Our target is glucose-1-phosphate thymidylyltransferase from Chloroflexota, possibly just one domain of it.

Target sequence: MVRHGAYVRENVIMLAGSTLGHASEAKNALLLPHAAAPHFAYVGDSILGHRVNLGAGTKLSNLGILSAKDAATGKRPTIKLVIEDREYDTGLTKFGAILGDDTQTGCNAVLNPGCIIGPRTLVYANTSLRKGYHPADSIIKLRQNVRAMGRE

Starting binder sequence: MLWELKPPKGFNMSSRFLLLLYSNIFQLLDKKEDSETTFSFDGIKYKVEVDYKDRIIELKEIN

Backbone model:
Amino acid sequence: MVRHGAYVRENVIMLAGSTLGHASEAKNALLLPHAAAPHFAYVGDSILGHRVNLGAGTKLSNLGILSAKDAATGKRPTIKLVIEDREYDTGLTKFGAILGDDTQTGCNAVLNPGCIIGPRTLVYANTSLRKGYHPADSIIKLRQNVRAMGRE
Amino acid sequence: MLWELKPPKGFNMSSRFLLLLYSNIFQLLDKKEDSETTFSFDGIKYKVEVDYKDRIIELKEIN
């Protein structure tokens, strides 16, 4: 389902029961059944497994700051991904994330390019997750240090 | 552009399969025309067919 206010860009493939909701944007994305990006999420160059839910404002980044073109060749390096115990060269210069089945992100999570998240994983709100393979059945926590002070 | 994907029964969920499937699909979509390709995973052959006009992608297990 593409809800009112969603923005479908380049090629977006949505399987049965998947949802792109209000103010969510997708491009070059594959959403498996019942996967949802219901609230102002960005799903670029990514794959959402079955029943994945992106917390509001989650961004799946598809181009890293350090992936600038090589000055000598004018080409960006291809994206290499680690899945379990193997490295794969995608041959692509952009890629976001793969989220395994039943994985959920909290609000405003950022998945940096090349995040592969195994199934049944929870990503805490406001987490900025680094590139790499994150095993199944995990809770990815963010430790905050917040201080309340009087107004003067 | 929104696309419909018609999968076979027993759709594979491994991240390795999904990455391979994604790569084959998007190579076809870049052609902007009816097209098809095959790939193998774990000894099983698959065919991807694109109906560009109707925005339908079909994934079939072959052999």
């Amino acid at each position: 389902m593409v809800r009112h206010g969603a923005y479908v860009r380049e090629n977006v493939i949505m399987l049965a029961g998947s949802t792109l909701g209000h103010a969510s944007e997708a491009k070059n994305a594959l959403l498996l059944p019942h996967a949802a990006a219901p609230h102002f999420a960005y799903v670029g160059d990514s794959i959402l497994g079955h029943r994945v839910n992106l917390g509001a404002g989650t961004k799946l980044s598809n181009l890293g700051i350090l992936s600038a073109k090589d000055a000598a060749t004018g080409k960006r390096p291809t994206i290499k991904l680690v899945i379990e115990d193997r490295e794969y060269d995608t041959g692509l210069t952009k890629f976001g994330a793969i989220l395994g089945d039943d994985t959920q992100t909290g609000c405003n999570a950022v998945l940096n390019p090349g995040c592969i998240i195994g199934p049944r994983t929870l990503v805490y709100a406001n987490t900025s997750l680094r590139k790499g393979y994150h095993p199944a059945d995990s809770i990815i926590k963010l430790r905050q240090n917040v201080r309340a002070m009087g107004r003067e | 552009m929104l696309w419909e994907l018609k999968p076979p029964k027993g759709f594979n969920m491994s991240s390795r399969f999904l990455l391979l499937l994604y790569s084959n699909i998007f190579q076809l979509l870049d052609k902007k025309e009816d097209s098809e390709t095959t790939f193998s995973f774990d000894g099983i052959k698959y065919k991807v067919e694109v109906d560009y006009k109707d925005r339908i992608i079909e994934l079939k297990e072959i052999n």

All the structures and effects on binding that follow are a model's predictions, and none has been measured.

## Trial 1: L18I

According to the structural model, L18I decreases binding to the target. Position 18 sits on the binder's helix, where leucine packs against the target's L32 and I47. Isoleucine keeps those partners, so they don't explain the drop. Perhaps branching close to the backbone suits this helix less well; nearby, the binder's S15 loses touch with the target's I83. The starting design remains our parent sequence.

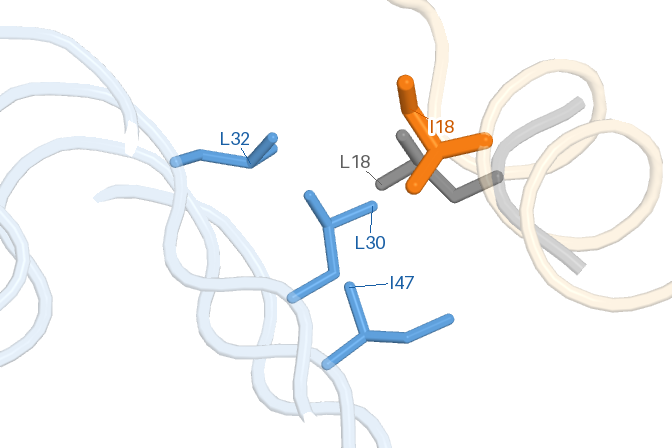
L18I near the target's L30, L32 and I47, with the old side chain in gray, the new one in orange and target residues in blue. These views use one predicted model apiece and draw its polar contacts as dashes; the description keeps to bonds found in a majority of the models.

## Trial 2: R16N+F26T

If the binder takes on R16N+F26T, its engagement with the target will likely be severely impaired. Both positions are on the helix. Asparagine 16 still lies against the target's I83 and Y88, but trades arginine's salt bridge with E84 for a hydrogen bond to Y88. At 26, phenylalanine covers the target's N11, I13 and N28, while the smaller threonine reaches only L92. Losing the ring looks costly, though we can't separate the two mutations. We keep neither.

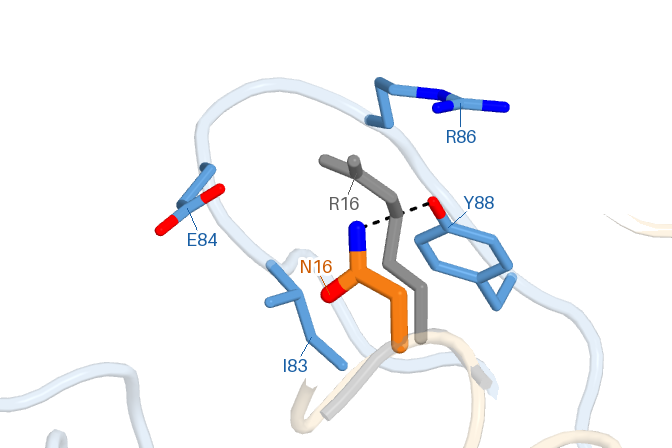
R16N with the target's I83, E84, R86 and Y88.

## Trial 3: F26Y

If we introduce F26Y, what we expect to see is roughly steady binding. The ring still rests on the target's N11, I13 and N28, and its new hydroxyl hydrogen-bonds to the backbone of N11 and A29. Why no gain? A buried hydroxyl has to give up its water, and the new bonds may merely repay that cost. The parent sequence keeps phenylalanine.

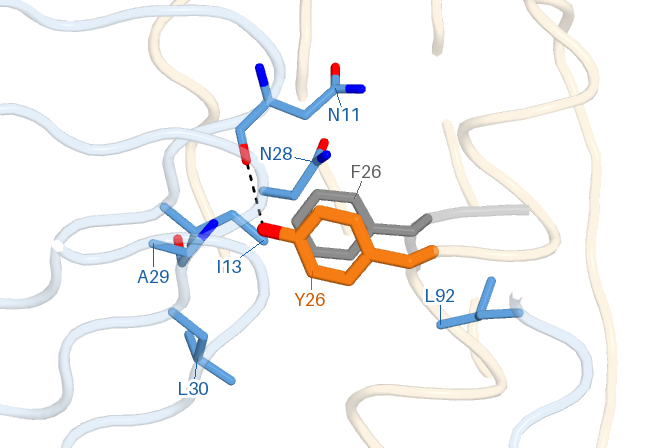
F26Y among the target's N11, I13, N28, A29, L30 and L92.

## Trial 4: M13I+I57M

Here is the prediction for M13I+I57M: binding is sharply down. In the loop before the binder's helix, isoleucine 13 keeps methionine's contact with the target's H50 and adds D101. On a binder strand, methionine 57 touches the target's I13, just as isoleucine did. A greasy group beside an aspartate may be unwelcome, and so may a more flexible side chain at 57, but the contacts don't account for so large a loss. Both mutations are dropped.

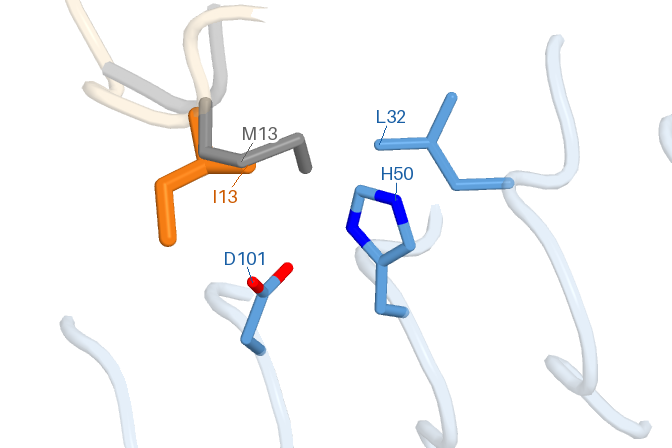
M13I beside the target's L32, H50 and D101.

## Trial 5: L19F

The model's annotation for L19F is that it makes the binder bind the target worse. From the helix, leucine 19 reaches into a largely hydrophobic patch formed by the target's L81, I83, T90, F95 and I98. Phenylalanine picks up Y88 but loses F95 and I98, and the binder's R16 loses its salt bridge with the target's E84. I read this as a ring too bulky to settle where leucine does, so leucine stays.

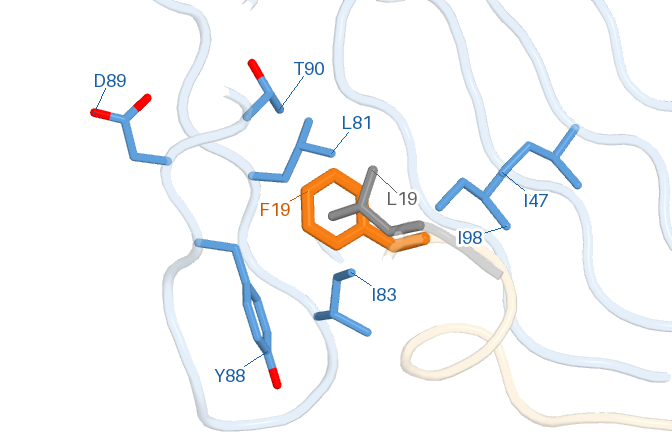
L19F with the target's I47, L81, I83, Y88, D89, T90 and I98.

## Trial 6: M1N+Y22L

With M1N+Y22L applied, binding to the target is predicted to be enhanced. At the binder's tip, methionine 1 makes backbone hydrogen bonds with the target's R9, E10 and V12. Asparagine keeps the V12 bond, hydrogen-bonds to the backbone of R9, and lies along V8, R9 and E10.

On the helix, tyrosine 22 reaches the target's N28, D45 and L92, hydrogen-bonding to the N28 backbone. Leucine gives those up, keeps I47 and F95, and gains S46 and I98. It may simply fit this hydrophobic surface more snugly, although this trial can't divide the credit. The double mutant becomes the parent sequence.

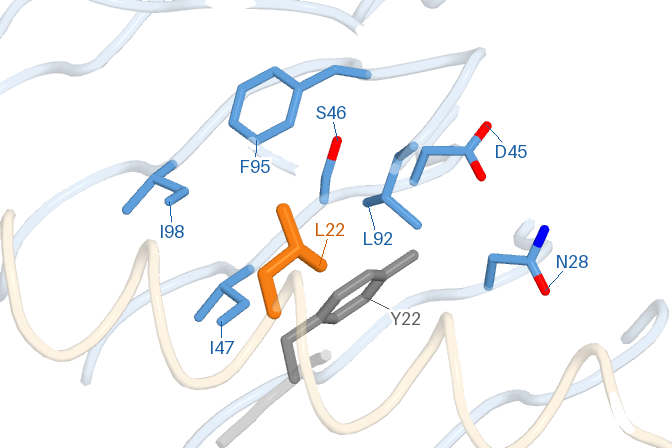
Y22L among the target's N28, D45, S46, I47, L92, F95 and I98.

## Trial 7: D30Q

According to the structural model, D30Q greatly decreases binding to the target. Aspartate 30, on the binder's helix, has no lasting contact with the target, and glutamine only grazes L92. That hardly explains the result. One clue is that the binder's F26 comes away from the target's I13, so the effect may be indirect. We keep aspartate.

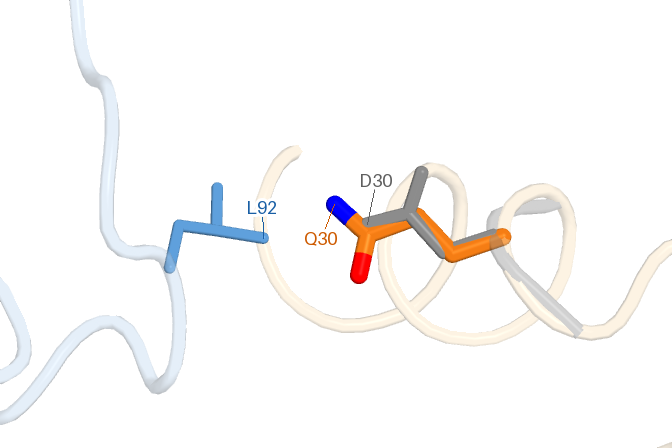
D30Q next to the target's L92.

## Trial 8: R16Q

If the binder takes on R16Q, its engagement with the target will likely be preserved. In the parent sequence, arginine forms a salt bridge with the target's E84 and a hydrogen bond with Y88, but also sits near the positive R86. Glutamine sheds the charge, hydrogen-bonds to E84, and still packs against I83 and Y88. The lost attraction and the relieved repulsion may roughly cancel. With nothing gained, arginine stays.

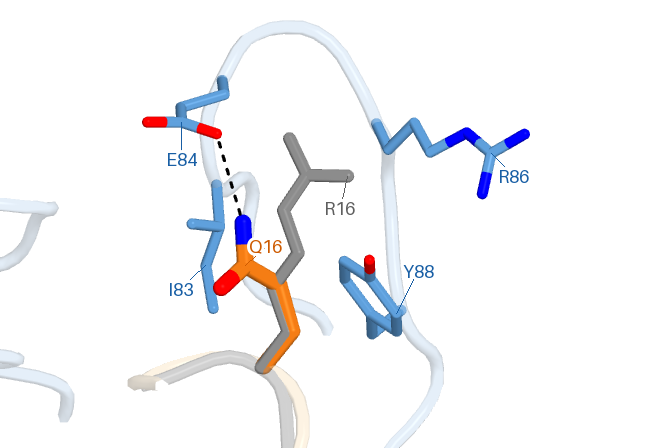
R16Q with the target's I83, E84, R86 and Y88.

## Trial 9: R16E

If we introduce R16E, what we expect to see is, again, about steady binding. The charge is now reversed, so the salt bridge gives way to a like-charge encounter with the target's E84. What arginine, glutamine and glutamate share is packing against the target's I83 and Y88, which suggests that this matters more than charge does. The parent sequence is unchanged.

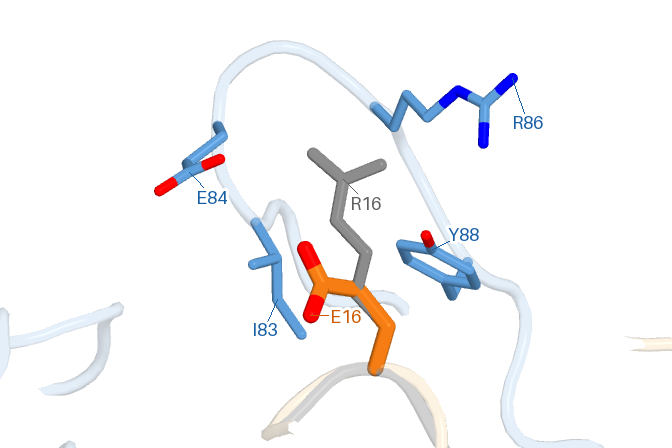
R16E with the target's I83, E84, R86 and Y88.

## Trial 10: F26Y

Here is the prediction for F26Y, now alongside N1 and L22 in the binder: binding is far down. Tyrosine again hydrogen-bonds to the backbone of the target's N11 and A29, but this time it loses the contact that phenylalanine makes with I13. Possibly the repacked interface can accommodate the hydroxyl only by shifting the ring. Notice that a mutation tolerated in one background can be costly in another. We stay with phenylalanine.

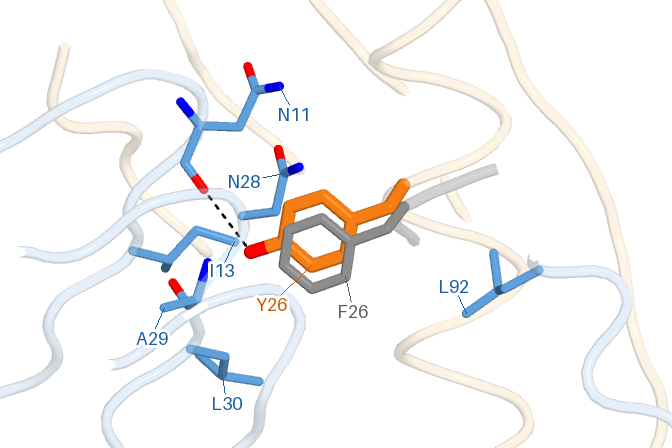
F26Y in the updated parent sequence, among the target's N11, I13, N28, A29, L30 and L92.

## Trial 11: L21M

The model's annotation for L21M is that the binder binds the target much as before. Leucine 21, on the helix, only brushes the target's L30. Methionine brushes both L30 and I47, while the binder's L18 lets go of I47. This looks like a peripheral position where either hydrophobic side chain will serve, and we don't carry the mutation forward.

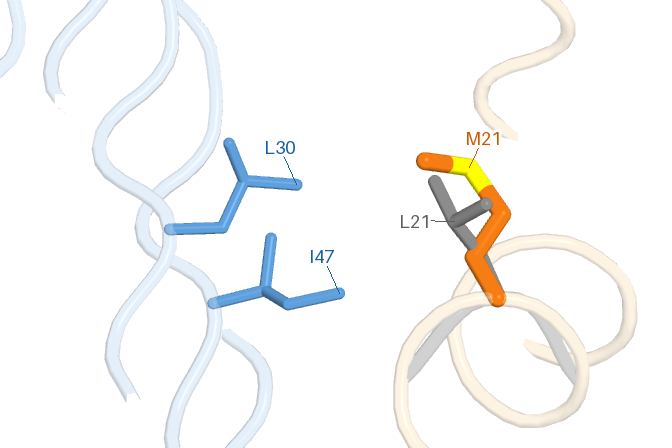
L21M near the target's L30 and I47.

## Trial 12: R16L+L18S

With R16L+L18S applied, binding to the target is presumably much reduced. Leucine 16 keeps only the target's Y88, losing I83 and arginine's polar interactions. Serine 18 keeps the target's I98 but no longer reaches I47. A small polar residue is a poor cover for a hydrophobic surface, and the packing at 16 has thinned too, so either mutation could be responsible. Neither enters the parent sequence.

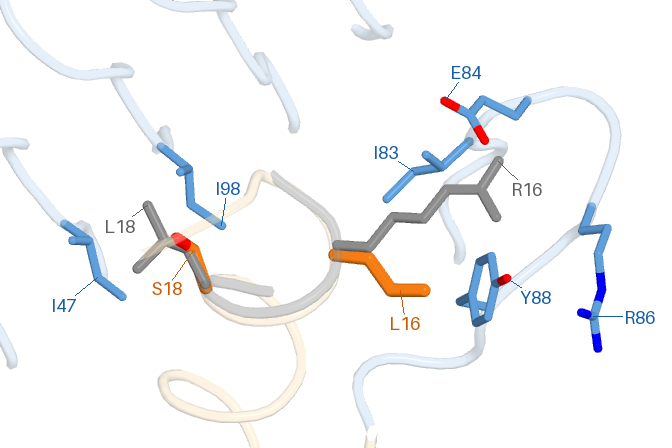
R16L+L18S with the target's I47, I83, E84, R86, Y88 and I98.

## Trial 13: M13T

According to the structural model, M13T increases binding to the target. In the current parent sequence, methionine 13 has no stable partner on the target. Threonine packs against the target's D101 and hydrogen-bonds to it, with no other contacts gained or lost, so that interaction is the likely source of the gain. Recall that isoleucine also reached D101 in trial 4, but had no hydroxyl to offer. T13 joins the parent sequence.

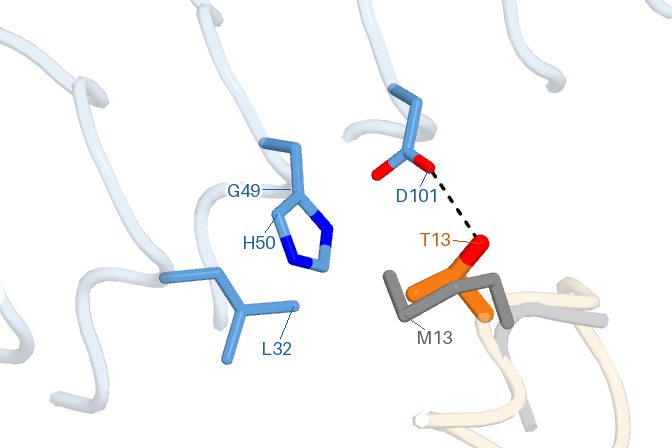
M13T beside the target's L32, G49, H50 and D101.

## Trial 14: L5T+F11A

If the binder takes on L5T+F11A, its engagement with the target will likely be badly impaired. Leucine 5, on the binder's first strand, packs against the target's L15 and L30, while threonine finds no lasting partner. Phenylalanine 11, in the following loop, rests on the target's L32, while alanine just skims D101. The binder also loses the hydrogen bonds from its N1 to the target's V12 and from its T13 to D101. Together, these hydrophobic side chains probably hold the whole segment in place, and we retain both.

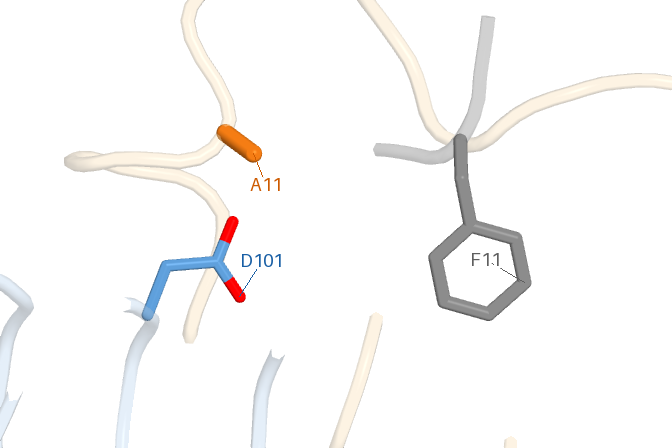
F11A near the target's D101, with the old binder laid onto the new pose.

## Trial 15: L22Y

If we introduce L22Y, what we expect to see is looser binding. The restored tyrosine regains its hydrogen bond to the target's N28 backbone and its contacts with D45 and L92, but gives up S46 and I98. The binder's L19 also loses the target's I116. Because position 22 changes alone, we can now say that the model prefers leucine here, probably for its hydrophobic fit. Leucine stays.

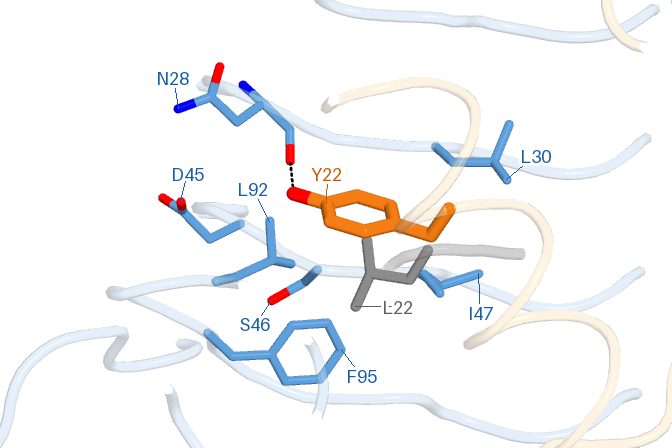
L22Y among the target's N28, L30, D45, S46, I47, L92 and F95.

## Trial 16: L22Y+Q27N

Here is the prediction for L22Y+Q27N: binding is down. Tyrosine 22 makes the same trade we just saw. Further along the helix, glutamine 27 hydrogen-bonds to the backbone of the target's T90 and packs against G91 and L92; asparagine, one carbon shorter, holds none of these. Since L22Y is unfavorable by itself, we can't tell what Q27N costs. We adopt neither.

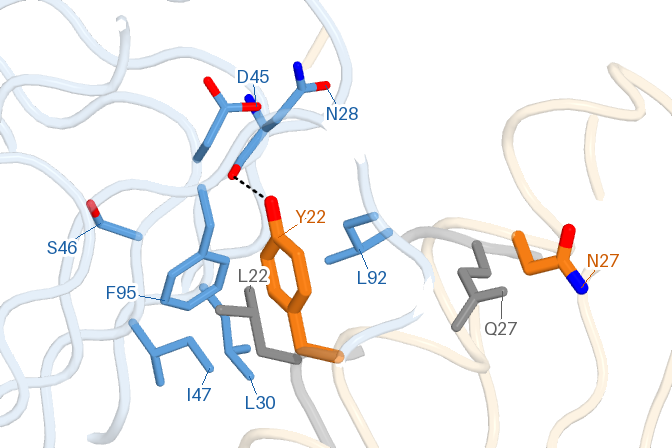
L22Y+Q27N with the target's N28, L30, D45, S46, I47, L92 and F95.

## What the target wants

The best design overall comes from trial 13 and carries M1N+M13T+Y22L. It is predicted to bind far better than the starting design, and the model is confident about its interface.

Final binder sequence: NLWELKPPKGFNTSSRFLLLLLSNIFQLLDKKEDSETTFSFDGIKYKVEVDYKDRIIELKEIN

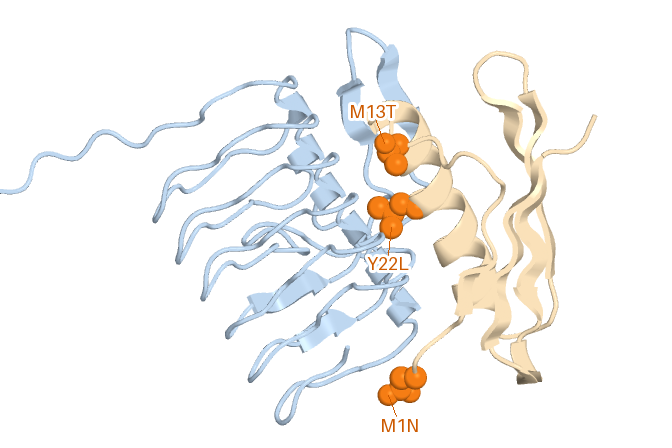
The final complex, with the target in pale blue, the binder in pale orange and the side chains that differ from the start as orange spheres.

So what do the predictions favor? At the center, they favor leucines at binder positions 18, 19 and 22, covering the target's hydrophobic surface around I47, F95 and I98. Beside them, they favor phenylalanine at 26, against the target's N11, I13, N28 and A29.

Around that center, the binder's first three residues run along the target's V8 to M14, with backbone hydrogen bonds to V12. The model appears to want substantial hydrophobic side chains at binder positions 5 and 11, against the target's L15, L30 and L32, and it favors threonine at 13 as a hydrogen-bond donor to the target's D101. Binder position 16 accepts arginine, glutamine or glutamate, each packing against the target's I83 and Y88, and position 21 accepts leucine or methionine.

The predictions argue against aromatic rings at binder positions 19 and 22, isoleucine at 18, tyrosine at 26 in the later background, and shrinking the hydrophobic anchors. They also favor leaving the binder's D30 alone, even though it makes no lasting contact. In the hydrophobic center, the model seems to value a good fit above an extra hydrogen bond.